# Designing a nanobody against a UPF0102 protein

The target is UPF0102 protein SAMEA3545284_00886, from Bacillota.

Target sequence: MNNIRFGRVGEDAAVMLLEAQGYEILDRNYKCSCGEIDIIAVKDAEISFVEVKTRKNSIYGRPCEAVDHRKQRHIRDAAICYLRDVCKRQCVFRRMHFDVIEIVMEHIIDSF

Starting nanobody, numbered sequentially along the chain: QVQLQESGGGLVQAGGSLRLSCAASEHTSSIRQMGWFRQAPGKEREFVAAIYTKSGFTYYADSVKGRFTISRDNAKRTQYLQMSSLKPEDTAVYYCAAISGYHRLTGPSQADYWGQGTQVTVSS

All structures and changes in binding described here are computed predictions, not measurements.

1. The binder's Arg32, in CDR1, forms a salt bridge with target Glu19, while its Thr58, in CDR2, grazes target Gln90. Is a candidate with R32Y and T58K predicted to bind more strongly than the starting design, our first incumbent? No, it appears to bind far more weakly and has no reliable pose. Losing the charge pair is a plausible cause, but the two substitutions cannot be judged separately.

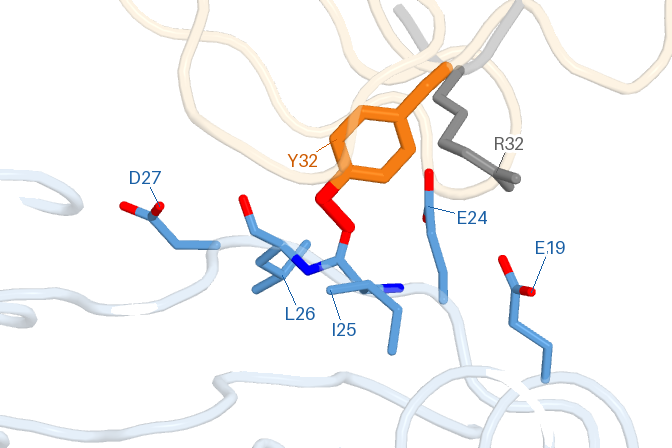
R32Y is shown with target Glu19 and Glu24 to Asp27, with the old side chain gray, the new one orange and target residues blue. Here and below, any dashes link polar atoms that lie close in one sampled model; the text goes by what most predictions agree on, which may be fewer bonds.

2. In CDR2, Tyr52 rests against target Glu24 and Leu26 and hydrogen-bonds to the latter's backbone. Can Y52E out-bind the incumbent? No, it is predicted to fall far short, and its placement is uncertain. Glutamate probably gives up useful ring packing while bringing a negative charge close to target Glu24.

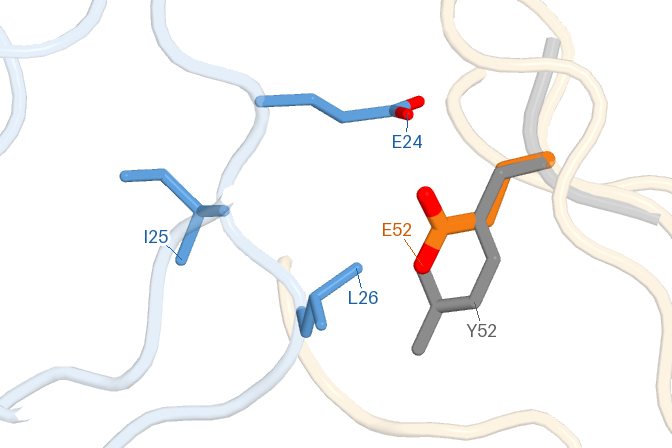
Y52E is laid onto the earlier design's pose beside target Glu24, Ile25 and Leu26.

3. Tyr102, in CDR3, lies against target Val15, Glu19, Ile25 and Arg28, with a hydrogen bond to that glutamate. Would you expect Y102M to bind less or more avidly than the incumbent? Much less avidly, by prediction, with no dependable pose. Flexible methionine likely replaces neither the broad ring nor its hydrogen-bonding hydroxyl.

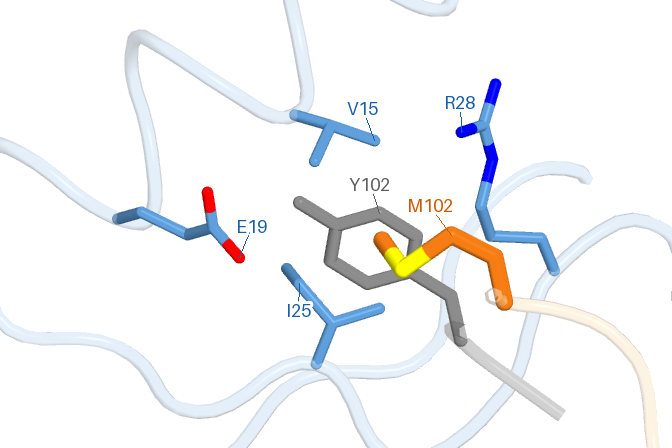
Y102M appears among target Val15, Glu19, Ile25 and Arg28.

4. Y52F and Y102F remove the hydroxyls from the binder tyrosines that bond to the target's Leu26 backbone and Glu19, respectively. Is this candidate predicted to bind more strongly? No, it appears weaker than the incumbent and cannot be placed with confidence. Both rings survive, which suggests that polarity matters at one or both positions.

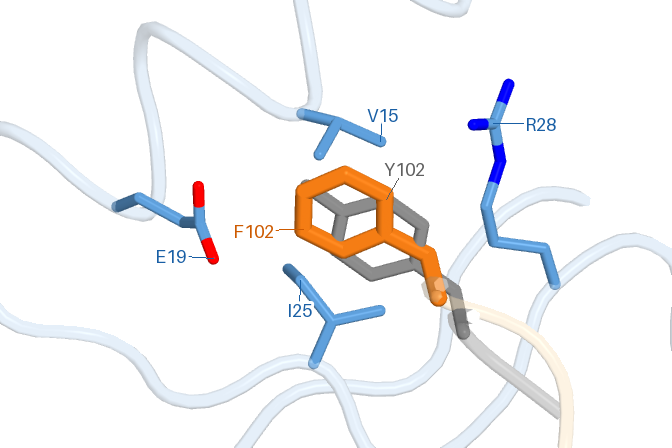
Y102F is drawn with target Val15, Glu19, Ile25 and Arg28.

5. Thr53 in CDR2 only brushes target Glu24. Can T53I out-bind the incumbent? No, the prediction is a tie, so the incumbent stays. Isoleucine makes equally little contact, which may be why it gains nothing. Elsewhere, binder Tyr60 loses its backbone hydrogen bond to target Gln90, and binder Lys65 comes near the similarly charged target Lys88.

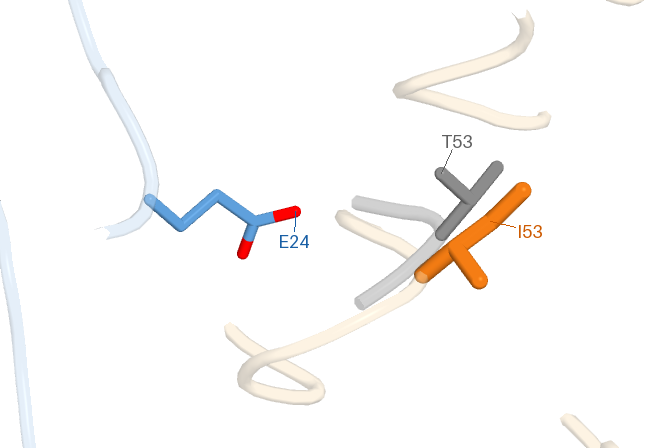
T53I is shown beside target Glu24.

6. Y102L and H103R replace CDR3 neighbors: the tyrosine lying on target Val15, Glu19, Ile25 and Arg28, and a histidine skimming target Asp27 and Arg28. Does this candidate bind less or more avidly than the incumbent? Far less avidly, according to the prediction. No trustworthy pose emerges. Losing the tyrosine could be enough, though the new arginine might also repel target Arg28.

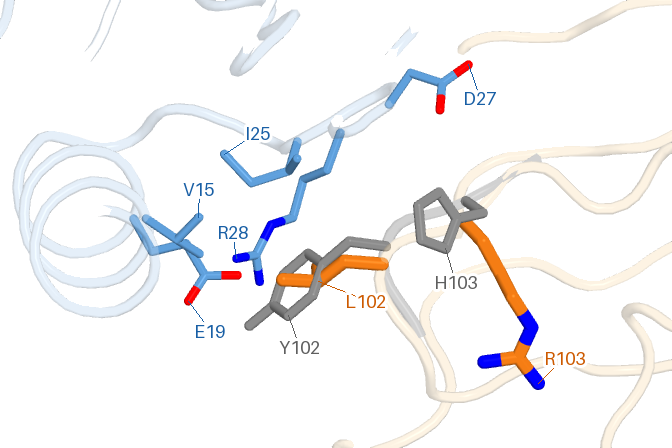
Y102L and H103R appear with target Val15, Glu19, Ile25, Asp27 and Arg28.

7. R32N removes the binder's charged partner for target Glu19, and Y52K replaces its ring against target Glu24 and Leu26. Is the pair predicted to bind more strongly? No, it appears much weaker than the incumbent, with an unresolved pose. Lysine could in principle attract target Glu24, but any such benefit seems unable to offset the combined losses.

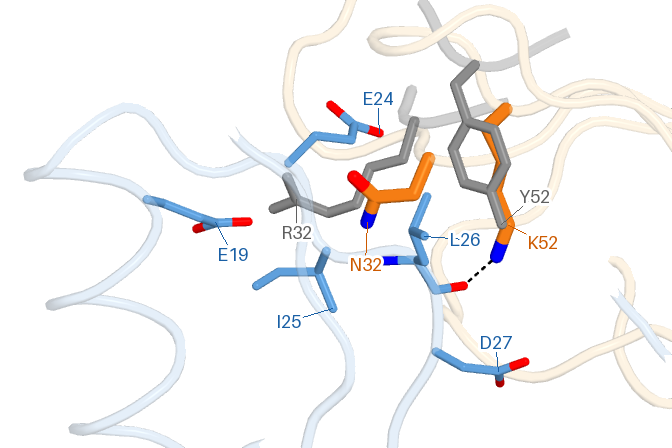
Y52K and R32N are drawn with target Glu19 and Glu24 to Asp27.

8. Tyr59 in CDR2 makes only glancing contact with target Gln90. Can Y59E out-bind the incumbent? No, its predicted binding falls far short, and no convincing complex forms. So faint an original contact does not explain so large a loss.

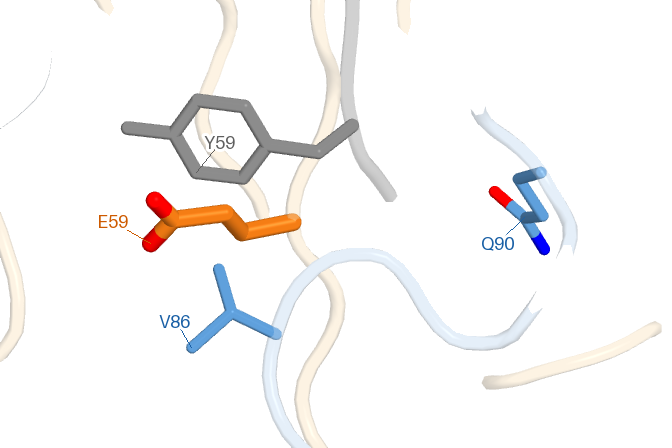
Y59E is shown near target Val86 and Gln90.

9. Ile99 in CDR3 has no lasting contact with the target. Would you expect I99G to bind less or more avidly than the incumbent? More avidly, the prediction says, and this candidate becomes the incumbent. Glycine makes no steady contact either, but binder Tyr102 gains a backbone-to-backbone hydrogen bond with target Arg28. In the framework, Lys65 shifts its packing from target Gln90 to Lys88, and Tyr60 loses its backbone bond to target Gln90. Glycine's flexibility may let CDR3 settle more favorably.

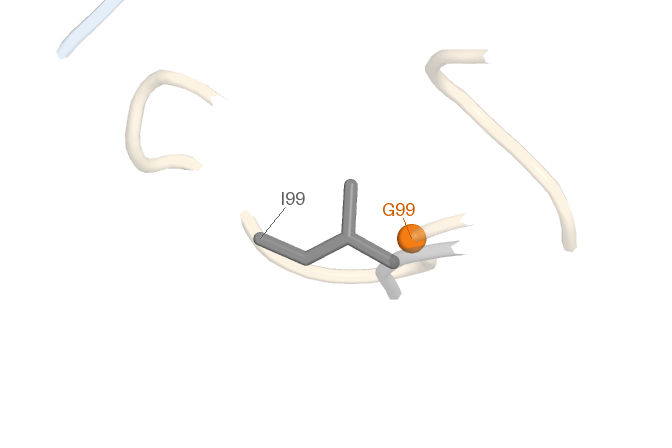
I99G is shown with no target residue close enough to draw.

10. R32N alone removes the binder's salt bridge to target Glu19. Is it predicted to bind more strongly than the new incumbent? No, it appears to bind more weakly. Binder Asn32 merely grazes target Glu24, so arginine's reach and positive charge both look useful.

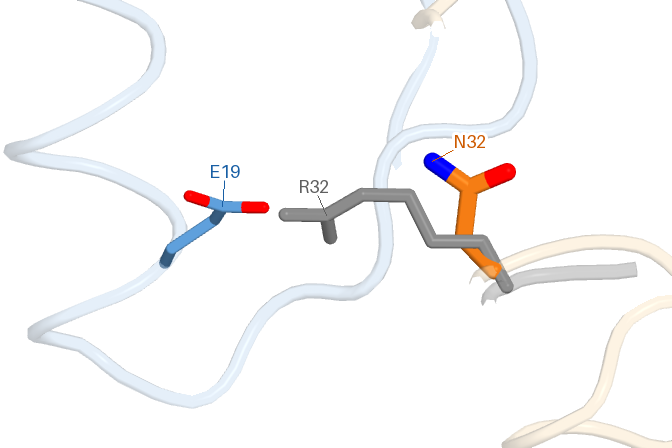
R32N appears with target Glu19.

11. Binder Thr53 brushes target Glu24, while binder Tyr102 covers target Val15, Glu19, Ile25 and Arg28. Can T53R with Y102R out-bind the incumbent? No, it is predicted to fall far short. The new Arg53 hardly reaches target Glu24. Binder Arg102 keeps the tyrosine's packing partners and forms a salt bridge with target Glu19, but sits near target Arg28, whose backbone loses a hydrogen bond from binder His103. Repulsion from that target arginine may outweigh the new bridge, although neither substitution is isolated.

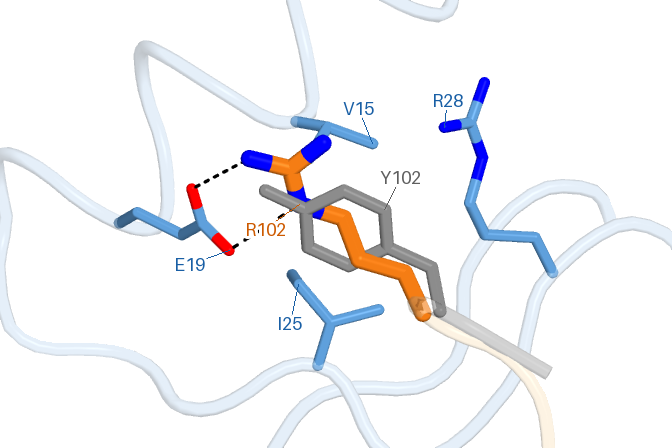
Y102R is drawn among target Val15, Glu19, Ile25 and Arg28.

12. Q33A changes a CDR1 residue with no steady target contact, and Y52F changes the binder ring that touches target Glu24 and bonds to Leu26. Does the pair bind less or more avidly than the incumbent? Less avidly, as modelled. Phenylalanine keeps the packing but loses the hydrogen bond. Framework Asp62 and Lys65 gain contacts around target Lys88 and Gln90, while binder Arg104 stops packing against target Asp27. A wholly nonpolar ring may suit position 52 less well, but Q33A could share the blame.

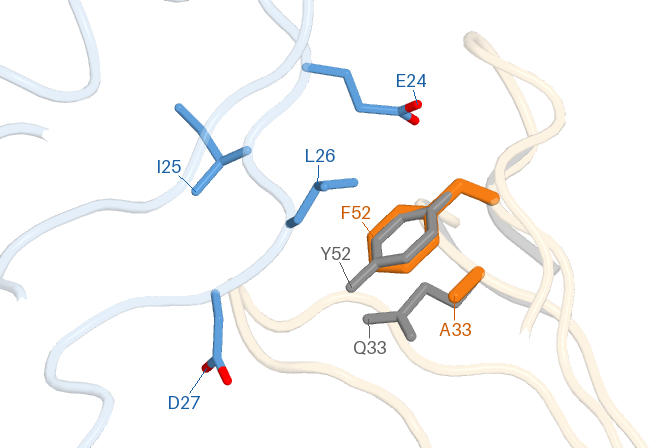
Y52F and Q33A are shown with target Glu24 to Asp27.

13. Binder Tyr52 lies on target Glu24 and Leu26, and its CDR2 neighbor Lys54 holds the same glutamate through packing and a backbone hydrogen bond. Is Y52I with K54N predicted to bind more strongly? No, it appears far weaker than the incumbent and finds no reliable position. Branched isoleucine may be a poor stand-in for a flat ring, and asparagine lacks lysine's length and charge.

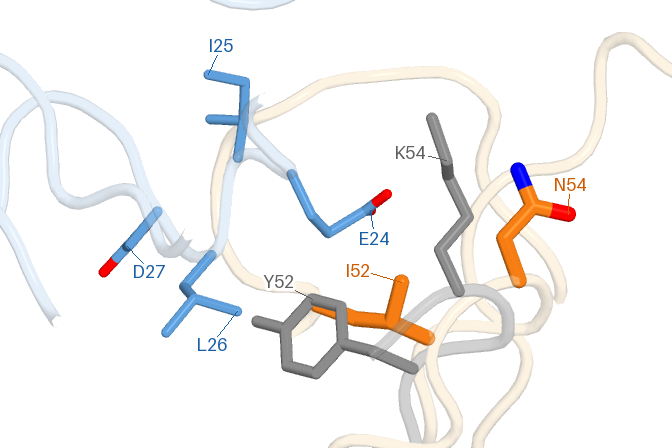
Y52I and K54N appear beside target Glu24 to Asp27.

14. Phe57 in CDR2 leans on target Leu26 and Phe93. Can F57H out-bind the incumbent? No, it ties in the prediction and is not kept. Histidine retains only the contact with target Phe93, while binder Arg104 gains a backbone hydrogen bond to target Asp27. The gain may balance the lost hydrophobic packing.

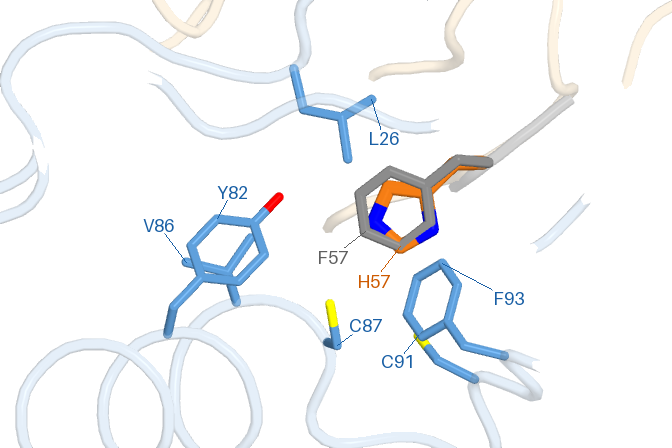
F57H is drawn with target Leu26, Tyr82, Val86, Cys87, Cys91 and Phe93.

15. Ser55 in CDR2 hydrogen-bonds to target Glu24 through both backbone and side chain. Would you expect S55R to bind less or more avidly than the incumbent? Far less avidly, by prediction, with no clear pose. Despite its complementary charge, arginine is probably too bulky for a spot where a small hydroxyl fits.

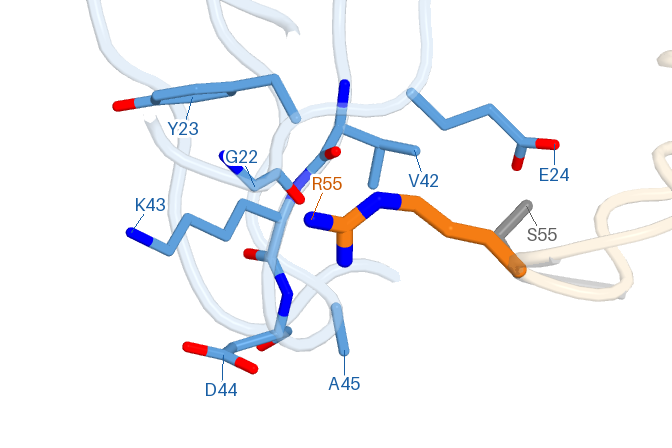
S55R is laid onto the earlier design's pose near target Gly22 to Glu24 and Val42 to Ala45.

16. In the incumbent, His103 of CDR3 rests against target Arg28 and hydrogen-bonds to its backbone. Is H103N predicted to bind more strongly? Yes, it appears to, and it is carried forward with I99G. Asparagine keeps that bond and adds one to target Asp27, although its packing against target Arg28 goes, as does binder Tyr102's backbone bond there. The compact amide seems well suited to linking these adjacent polar groups.

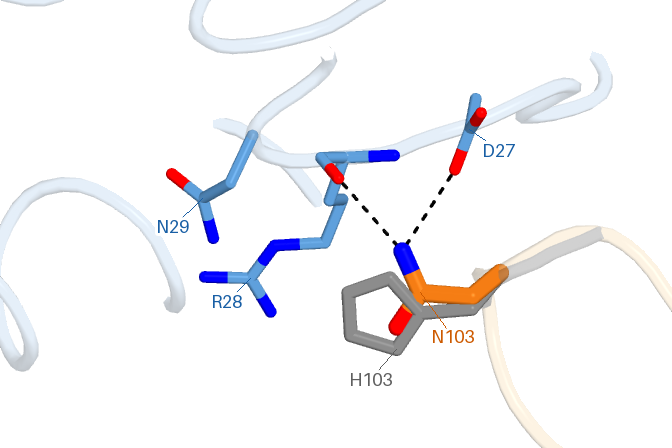
H103N is shown with target Asp27, Arg28 and Asn29.

17. Binder Lys54 contacts target Glu24 and the Gly22 backbone, while binder Tyr102 still lies on target Val15, Glu19, Ile25 and Arg28. Can K54Y with Y102W out-bind the incumbent? No, it is predicted to fall far short, leaving the pose in doubt. Tryptophan may be too large to copy tyrosine's fit, and replacing lysine may cost the bond to target Gly22.

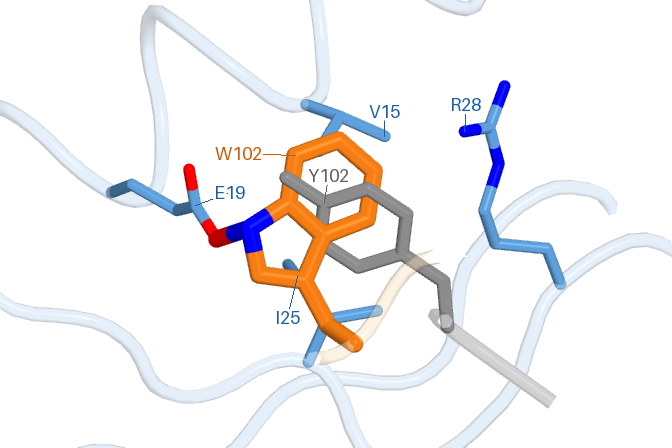
Y102W appears with target Val15, Glu19, Ile25 and Arg28.

18. Y52H changes the binder tyrosine that packs against target Glu24 and Leu26 and bonds to the latter's backbone, while T53R changes the threonine skimming that glutamate. Does the pair bind less or more avidly than the incumbent? More avidly, as predicted, and both substitutions are kept. Binder His52 preserves the packing without the hydrogen bond, and binder Arg53 bonds through its backbone to target Glu24. Framework Tyr60 gains a backbone bond to target Lys88, while binder Phe57 leaves target Phe93. A smaller polar ring and the added bond may seat CDR2 better, but neither substitution can take sole credit.

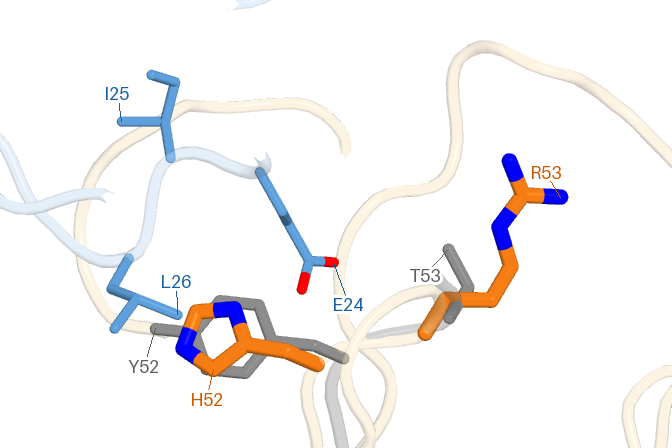
Y52H and T53R are drawn with target Glu24, Ile25 and Leu26.

The best design overall carries Y52H, T53R, I99G and H103N, and is predicted to bind far more strongly than the start, with a confidently modelled interface.

Final sequence: QVQLQESGGGLVQAGGSLRLSCAASEHTSSIRQMGWFRQAPGKEREFVAAIHRKSGFTYYADSVKGRFTISRDNAKRTQYLQMSSLKPEDTAVYYCAAGSGYNRLTGPSQADYWGQGTQVTVSS

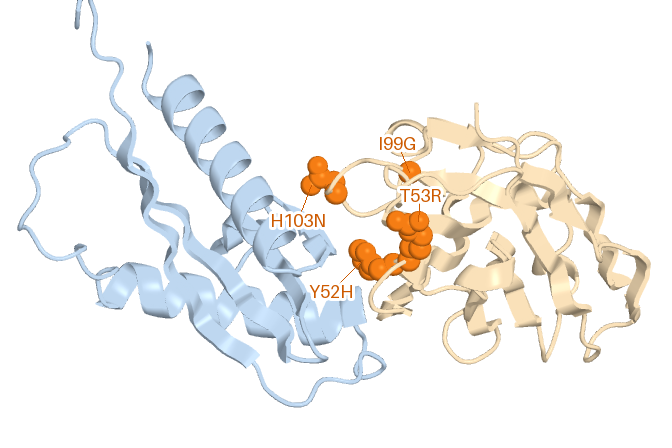
The whole final complex shows the target in pale blue and the binder in pale orange, with side chains that differ from the start as orange spheres.

What does this target want from a binder? The predictions favor a grip on the target strand from Glu24 to Arg28 and on the nearby helix. In CDR2, that means a polar ring at 52, with histidine favored when paired with Arg53, backbone bonds from positions 53 to 55 to target Glu24, and a small hydroxyl at 55. Binder Arg32 supplies a long, positive partner for target Glu19, and binder Tyr102 bonds to the same glutamate while spanning helix and strand. CDR3 also favors glycine at 99 and a compact amide at 103, which joins Arg104 in holding target Asp27. Binder Phe57 and Tyr59 cover hydrophobic target residues, though histidine is tolerated at 57, and framework Tyr60, Asp62 and Lys65 meet target Lys88.

The predictions argue against replacing the binder's Tyr102, neutralizing its Arg32, putting bulky arginine at 55, or placing glutamate at 52 or 59.